# Shaping a minibinder for a histone

The target is a histone, possibly a single domain of it: MAPTEPAESETVRKRIDEGIDESAMESVLEDVHGETPHEDAAGALSAVAAEEAAEIAEQASARARRRNREITPEDVAKAAEARRKQWRMGRHYGP

The starting design is a 77-residue minibinder: SKLKEYLESSYNKQIKILEEEGFTSLAEAIKEEKKTVMEEVEEEGEGEGISIDTIIIALAYNGAATYIVSAALASKS

Backbone model:
Amino acid sequence: MAPTEPAESETVRKRIDEGIDESAMESVLEDVHGETPHEDAAGALSAVAAEEAAEIAEQASARARRRNREITPEDVAKAAEARRKQWRMGRHYGP
Amino acid sequence: SKLKEYLESSYNKQIKILEEEGFTSLAEAIKEEKKTVMEEVEEEGEGEGISIDTIIIALAYNGAATYIVSAALASKS
Repeated sequence: MAPTEPAESETVRKRIDEGIDESAMESVLEDVHGETPHEDAAGALSAVAAEEAAEIAEQASARARRRNREITPEDVAKAAEARRKQWRMGRHYGP
Repeated sequence: SKLKEYLESSYNKQIKILEEEGFTSLAEAIKEEKKTVMEEVEEEGEGEGISIDTIIIALAYNGAATYIVSAALASKS
């Protein structure tokens, strides 16, 4: 029996991507860049953000599975904390 | 900053809905995440400008929170 995580991960990423407002992403990039971004940039930002968000959800799911229960708010909070910690370390570690 | 406006609006909507639906513990967890994310965005923005990596990670935290809120609401109905 194949694990459900691959199908769940794809479904989670898809739902997250559908919830990200691409128009808002264009506004964010324009604010940071100082001019209208390339037409593909907002979609790329949305896709990358959705992929990272899916990683957080997968870590929360793994935490819940180890405890033999459904995902709880604490699972998400702990996963997000761990990803935030990696985010800060990644910035210092960079090339 | 548009990023701060977006994140604040999104987190506040999530928190309001959760409190109205009785998910008080989740609402508090989201409030803590919002505070941490907003502080990180502000800190980097005060420096040499916010990096694209920071924008992506902040949006990812917010997106995961939005997903979990949606899942919690769906499970109740």

The site is mostly helical. The binder's first helix lies against target Ala24, Met25, Val28 and Asp31, and its second touches target Pro73. Its third runs from target Leu45 past Ala53 toward Val76, with target Glu52, Arg84 and Trp87 along one side.

Every structure and outcome here is a computed prediction, not an experimental measurement. Each mutant is compared with the template, the best design so far, and its mutations are carried forward only if it ranks better.

## The first helix and the Trp87 edge

What happens when binder tyrosine 6 goes to phenylalanine and isoleucine 57 to valine? The ranking is about the same. In the template, Tyr6 rests on target Ala24 and Met25, and Ile57 on target Glu52 and Trp87. Both replacements remain hydrophobic, but the mutant's placement is too uncertain to compare contacts.

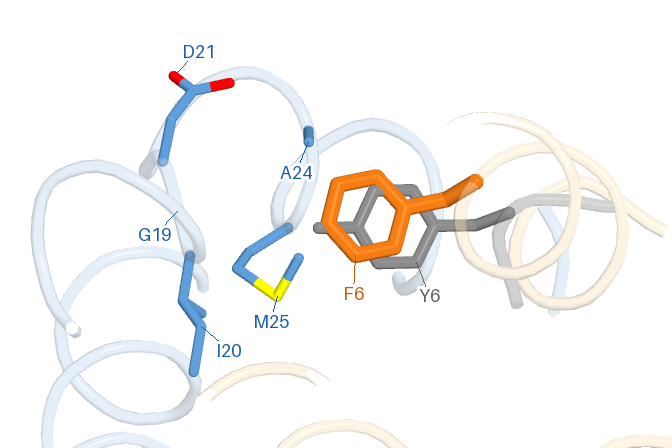
Tyrosine 6 to phenylalanine near target Gly19, Ala24 and Met25, with the old side chain gray, the new one orange and target residues blue. Each close-up shows one of several predicted models, with close polar atoms joined by dashes; the text goes by what most predictions agree on, which may be fewer bonds.

How about leucine 3 to phenylalanine with threonine 54 to isoleucine? Predicted affinity falls. Binder Leu3 sits against target Val28, while Thr54 only grazes target Trp87. Both mutations add bulk, but without a reliable model neither can be singled out.

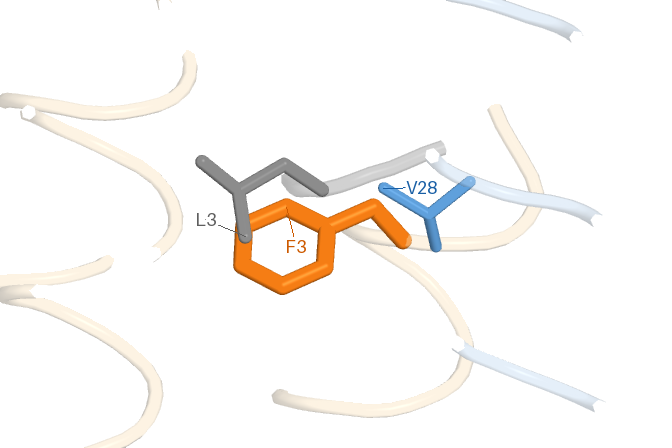
Leucine 3 to phenylalanine beside target Val28.

What comes of glutamate 40 to arginine and aspartate 53 to threonine? This mutant ranks worse, with no dependable pose. Binder Glu40 has no lasting target contact here, and Asp53 brushes target Trp87. Losing acidic groups near the target's arginines may be unfavorable.

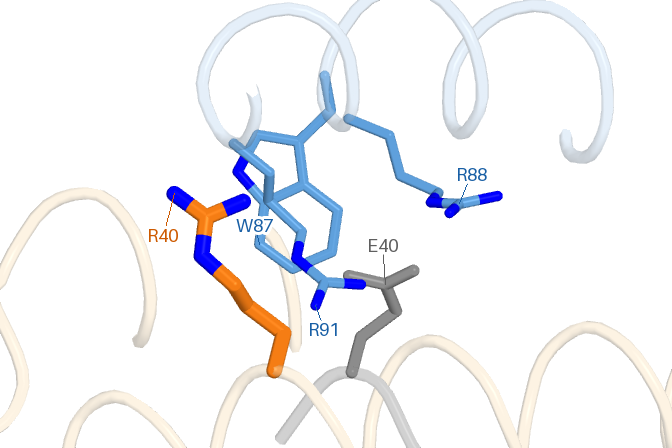
Glutamate 40 to arginine near target Trp87, Arg88 and Arg91.

And lysine 2 to arginine with tyrosine 6 to histidine? Predicted affinity drops. Binder Lys2 lies along target Ser27, Val28 and Asp31, with a backbone hydrogen bond to Asp31. Histidine would offer target Met25 less hydrophobic surface than tyrosine does, though the new contacts are unresolved.

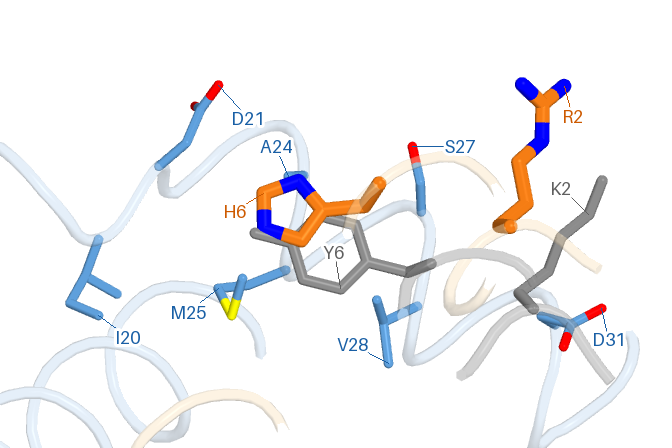
Lysine 2 to arginine and tyrosine 6 to histidine near target Met25, Val28 and Asp31.

## The third helix and its neighbors

What does isoleucine 57 to phenylalanine do? Predicted affinity rises, and this mutant becomes the template. The side chain trades target Glu52 and Trp87 for Arg84, whose long, positively charged side chain plausibly suits an aromatic face. Meanwhile, binder Tyr6 gains a hydrogen bond to the backbone of target Gly19, and binder Tyr61 leaves target Ile56 and Arg84.

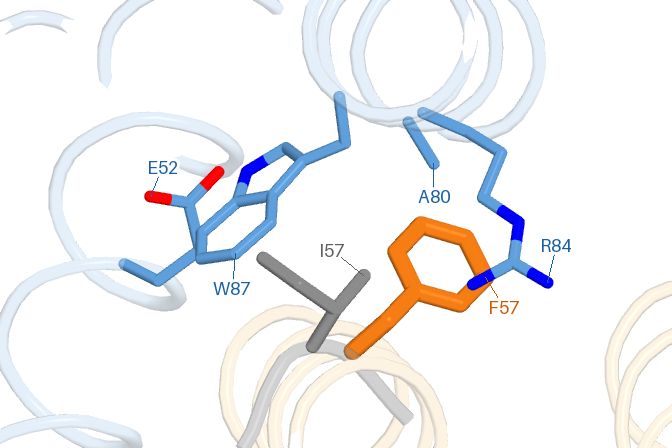
Isoleucine 57 to phenylalanine among target Glu52, Arg84 and Trp87.

What if isoleucine 52 goes to glutamate and phenylalanine 57 back to isoleucine? The mutant ranks far worse and cannot be placed reliably. It gives up the ring against target Arg84 and puts a charge where binder Ile52 skims target Leu29 and Leu45. Either could hurt.

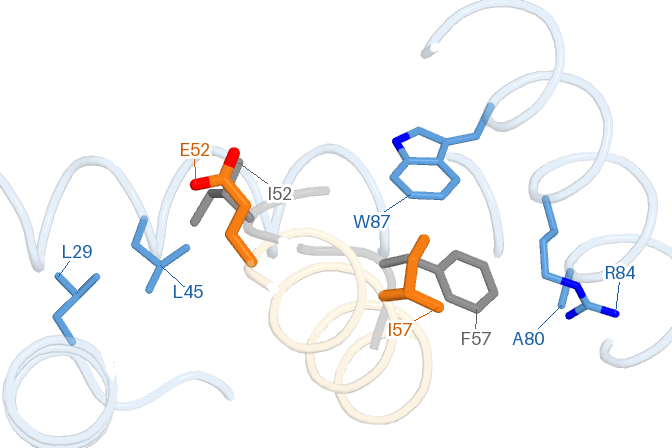
Phenylalanine 57 to isoleucine and isoleucine 52 to glutamate near target Leu29, Leu45 and Arg84.

How do leucine 3 to valine and tyrosine 61 to valine fare? Predicted affinity holds about level. Binder Val3 still reaches target Val28, while Val61 only brushes target Ile56 and Ala80, the latter previously covered by Tyr61. Binder Tyr6 adds a hydrogen bond to the backbone of target Asp21, and binder Ile55 loses target Val32, so gains and losses may cancel.

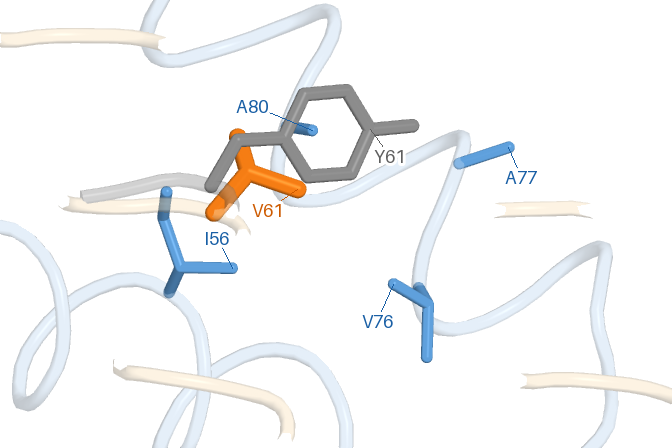
Tyrosine 61 to valine near target Ile56 and Ala80.

What about phenylalanine 57 to tyrosine? It ranks worse. Both rings lie against target Arg84, so the contacts do not explain the difference. The added hydroxyl may pay a price for shedding water.

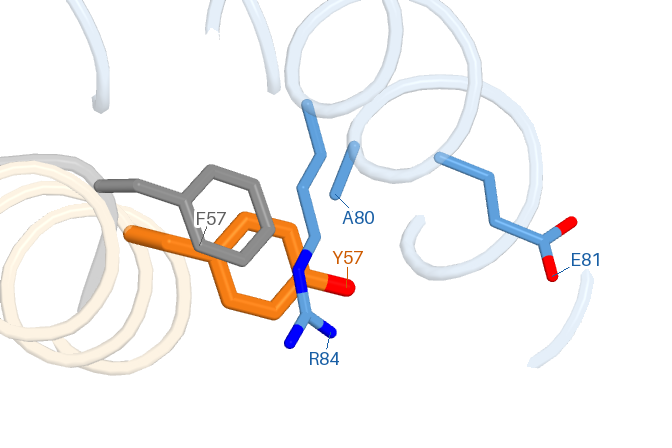
Phenylalanine 57 to tyrosine near target Ala80, Glu81 and Arg84.

What follows from lysine 2 to phenylalanine and alanine 60 to glutamate? Predicted affinity falls steeply, and no trustworthy pose emerges. Binder Ala60 fits against target Glu52 and Ala53, where a glutamate could bring crowding and repulsion. Losing binder Lys2 beside target Asp31 could also contribute.

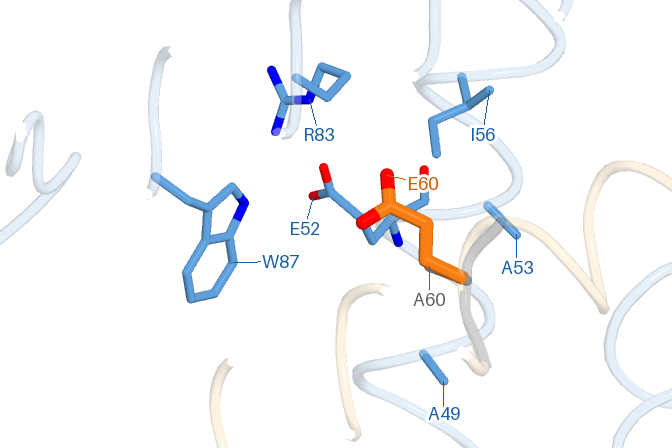
Alanine 60 to glutamate near target Glu52 and Ala53, with the mutant laid onto the template's pose.

How does alanine 29 to valine do alongside phenylalanine 57 to isoleucine? The pair ranks worse, and its placement is uncertain. Binder Ala29 touches target Pro73, where a branched side chain might be cramped, but removing the ring from target Arg84 could account for the result alone.

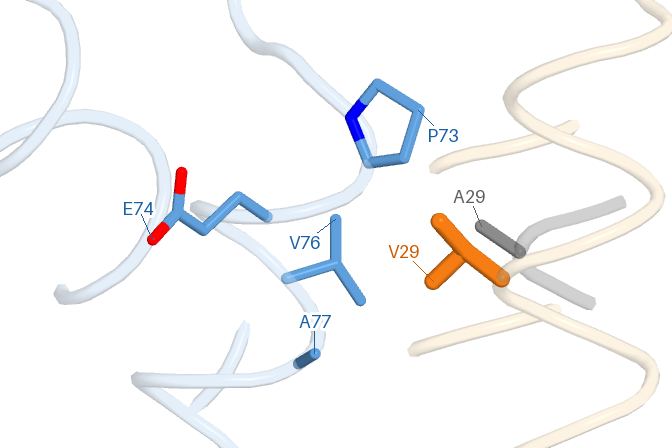
Alanine 29 to valine near target Pro73 and Val76.

What is the effect of phenylalanine 57 to lysine? Predicted affinity declines. The model gives no firm pose, but a positive charge seems a poor substitute for a ring beside target Arg84.

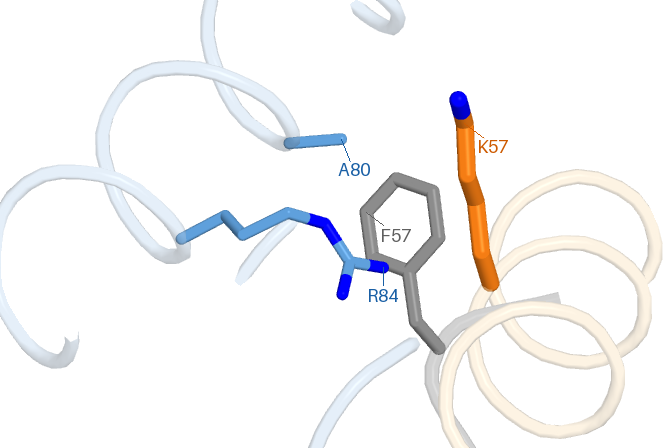
Phenylalanine 57 to lysine near target Ala80 and Arg84.

Does isoleucine 52 to leucine matter? The ranking hardly moves. Binder Ile52's light touch on target Leu29 and Leu45 disappears, as does binder Ile55's contact with target Val32. These contacts appear to contribute little.

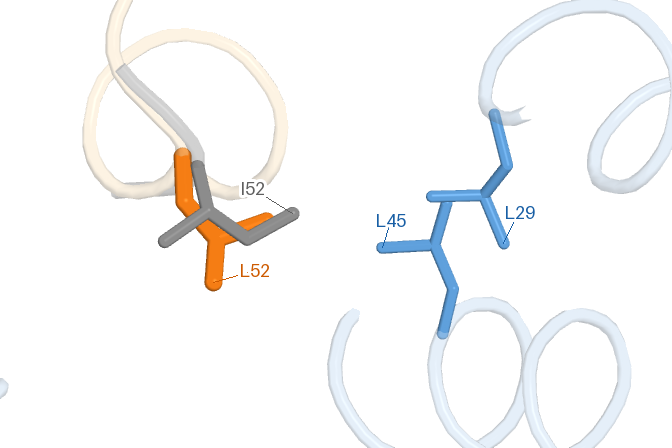
Isoleucine 52 to leucine near target Leu29 and Leu45.

What of serine 1 to leucine with phenylalanine 57 to glutamine? This mutant ranks worse. Binder position 1 grazes target Asp31 either way, while Gln57 meets target Trp87 instead of Arg84. Binder Tyr61 returns to target Ile56 and Arg84, but the template's salt bridge between binder Glu40 and target Arg84 breaks. The rearrangement around that arginine is the likelier cause.

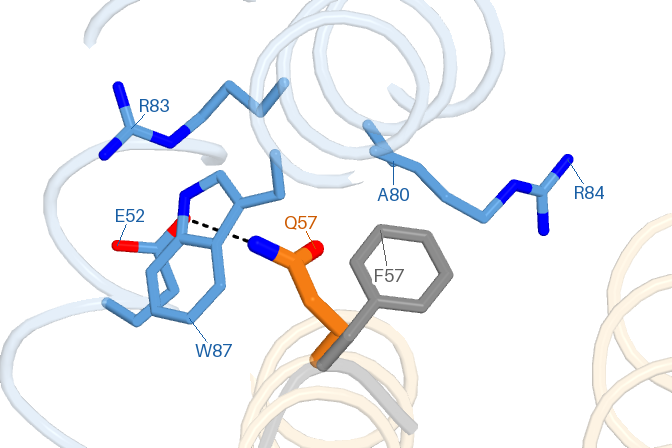
Phenylalanine 57 to glutamine among target Glu52, Arg84 and Trp87.

## Around target Pro73 and Arg84

What happens with tyrosine 61 to arginine and isoleucine 68 to leucine? The mutant ranks better and becomes the template. Binder Arg61 keeps the contact with target Ala80, and Leu68 stays on target Ile71 while exchanging Val76 for Pro73. Binder Thr54 gains a hydrogen bond to target Arg84, and Phe57 now also reaches target Glu52 and Arg83. The helix seems better seated, though neither mutation can take the credit alone.

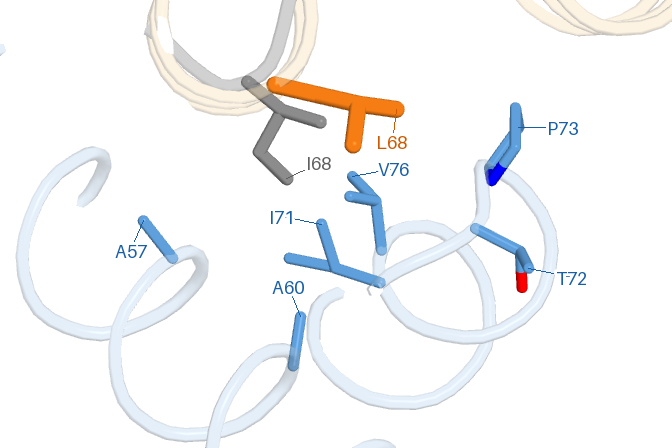
Isoleucine 68 to leucine near target Ile71, Pro73 and Val76.

On this template, what do isoleucine 52 to glutamate and phenylalanine 57 to isoleucine do? Predicted affinity falls. Binder Glu52 loses the faint contact with target Leu45. Where Phe57 spans target Glu52, Arg83, Arg84 and Trp87, Ile57 keeps only Trp87, and binder Thr54's hydrogen bond disappears. Isoleucine seems too small to bridge this patch.

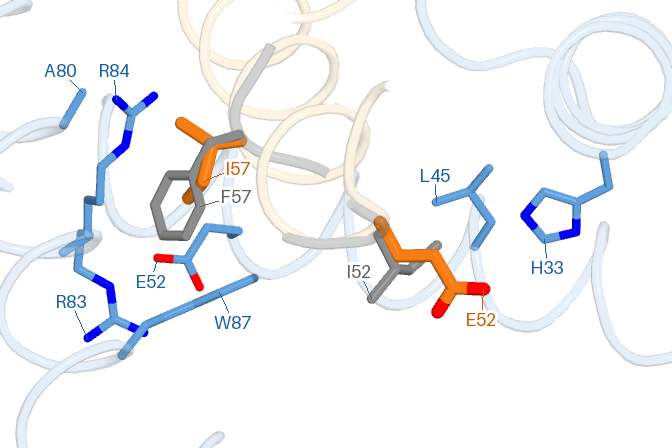
Phenylalanine 57 to isoleucine and isoleucine 52 to glutamate near target Leu45, Arg84 and Trp87.

And phenylalanine 57 to lysine in this setting? It ranks worse. Binder Lys57 retains only target Arg84, bringing like charges close together, which probably costs. Binder Thr54 loses its hydrogen bond, and binder Ile56 leaves target Trp87.

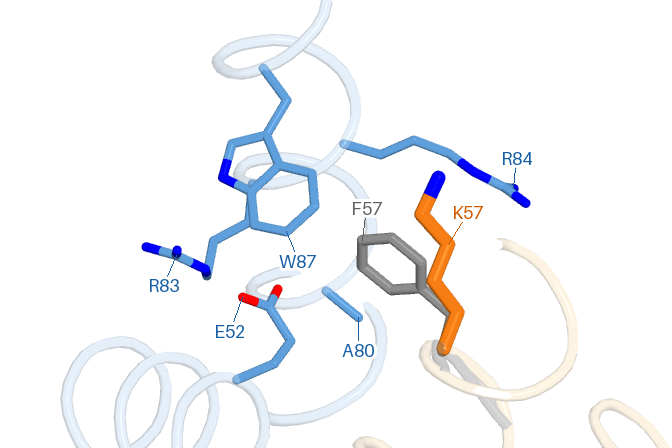
Phenylalanine 57 to lysine among target Glu52, Arg83, Arg84 and Trp87.

What does alanine 29 to glycine bring? Predicted affinity rises, making this the template. Binder Gly29 has only a glancing contact with target Pro73, but binder Ile30 now settles against that proline and Leu68 reaches target Val76. Removing the methyl group may let these larger neighbors approach.

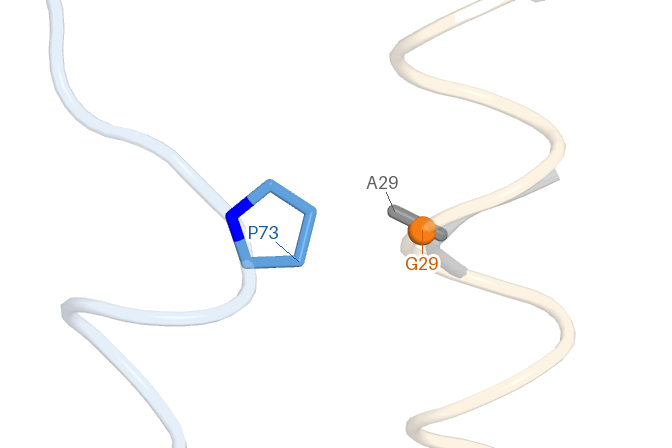
Alanine 29 to glycine beside target Pro73.

## The Gly19 end of the site

How do tyrosine 6 to phenylalanine and phenylalanine 57 to lysine fare together? Predicted affinity goes down. Binder Phe6 still covers target Ala24 and Met25 but has no hydroxyl to bond with the Gly19 backbone. Lys57 merely grazes target Arg84, and binder Leu68 loses target Val76. Lysine alone ranks worse on earlier templates, so the hydroxyl's value remains unclear.

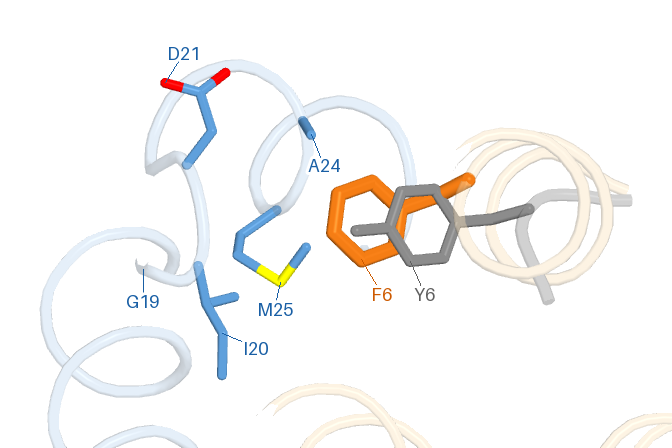
Tyrosine 6 to phenylalanine near target Gly19, Ala24 and Met25.

What about glycine 63 to alanine with alanine 64 to valine? The pair ranks better and is kept. Binder Gly63 only skims target Ile16 and Ala53, whereas Ala63 rests on Ile20. Binder Val64 adds target Ala53 and Val76 to the existing contacts with Ile56 and Ala57. Binder Tyr6 gains target Asp21 and Phe57 gains target Ile56, while binder Tyr67 loses target Ala57 and Leu68 loses target Thr72. Together, the larger side chains probably fill spare hydrophobic space.

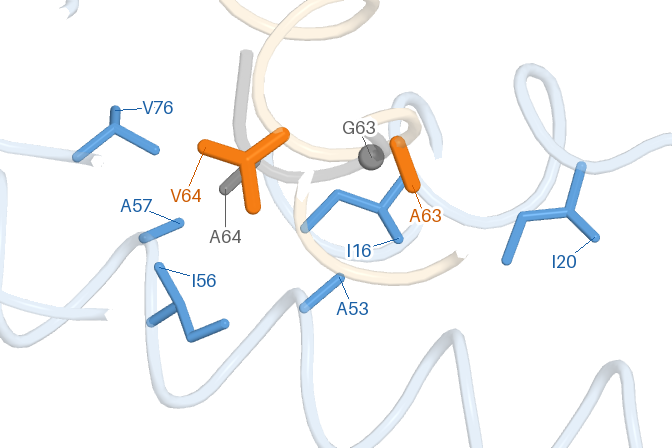
Alanine 64 to valine and glycine 63 to alanine among target Ile20, Ala53, Ile56 and Val76.

## What this histone wants

That mutant is the best overall, ranking far better than the start, with a confidently modelled interface. It carries Gly29, Phe57, Arg61, Ala63, Val64 and Leu68.

Its sequence is: SKLKEYLESSYNKQIKILEEEGFTSLAEGIKEEKKTVMEEVEEEGEGEGISIDTIIFALARNAVATYLVSAALASKS

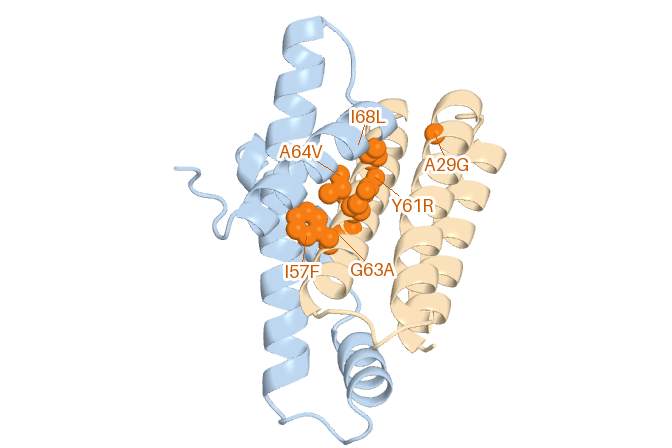
The final complex, with the target pale blue, the binder pale orange and side chains that differ from the start as orange spheres.

The predictions favor a largely hydrophobic face on the binder's third helix. Ile55, Ile56 and Leu59 cover the region around target Leu45, small Ala60 fits against target Glu52 and Ala53, and Ala63 and Val64 fill the space from target Ile20 to Val76. Binder Leu68 and Ile30 meet target Pro73, with glycine at 29 apparently leaving them room.

Binder position 57 has the clearest preference: phenylalanine, set among target Glu52, Arg83, Arg84 and Trp87, with binder Glu40 and Thr54 supplying polar partners for Arg84. On the first helix, Lys2 and Tyr6 combine packing with hydrogen bonds, while position 3 appears to accept leucine or valine.

The predictions argue against lysine, tyrosine or isoleucine at binder position 57. Glutamine there, glutamate at 52 or 60, and the loss of Glu40 also look unfavorable, although each appears only alongside another mutation.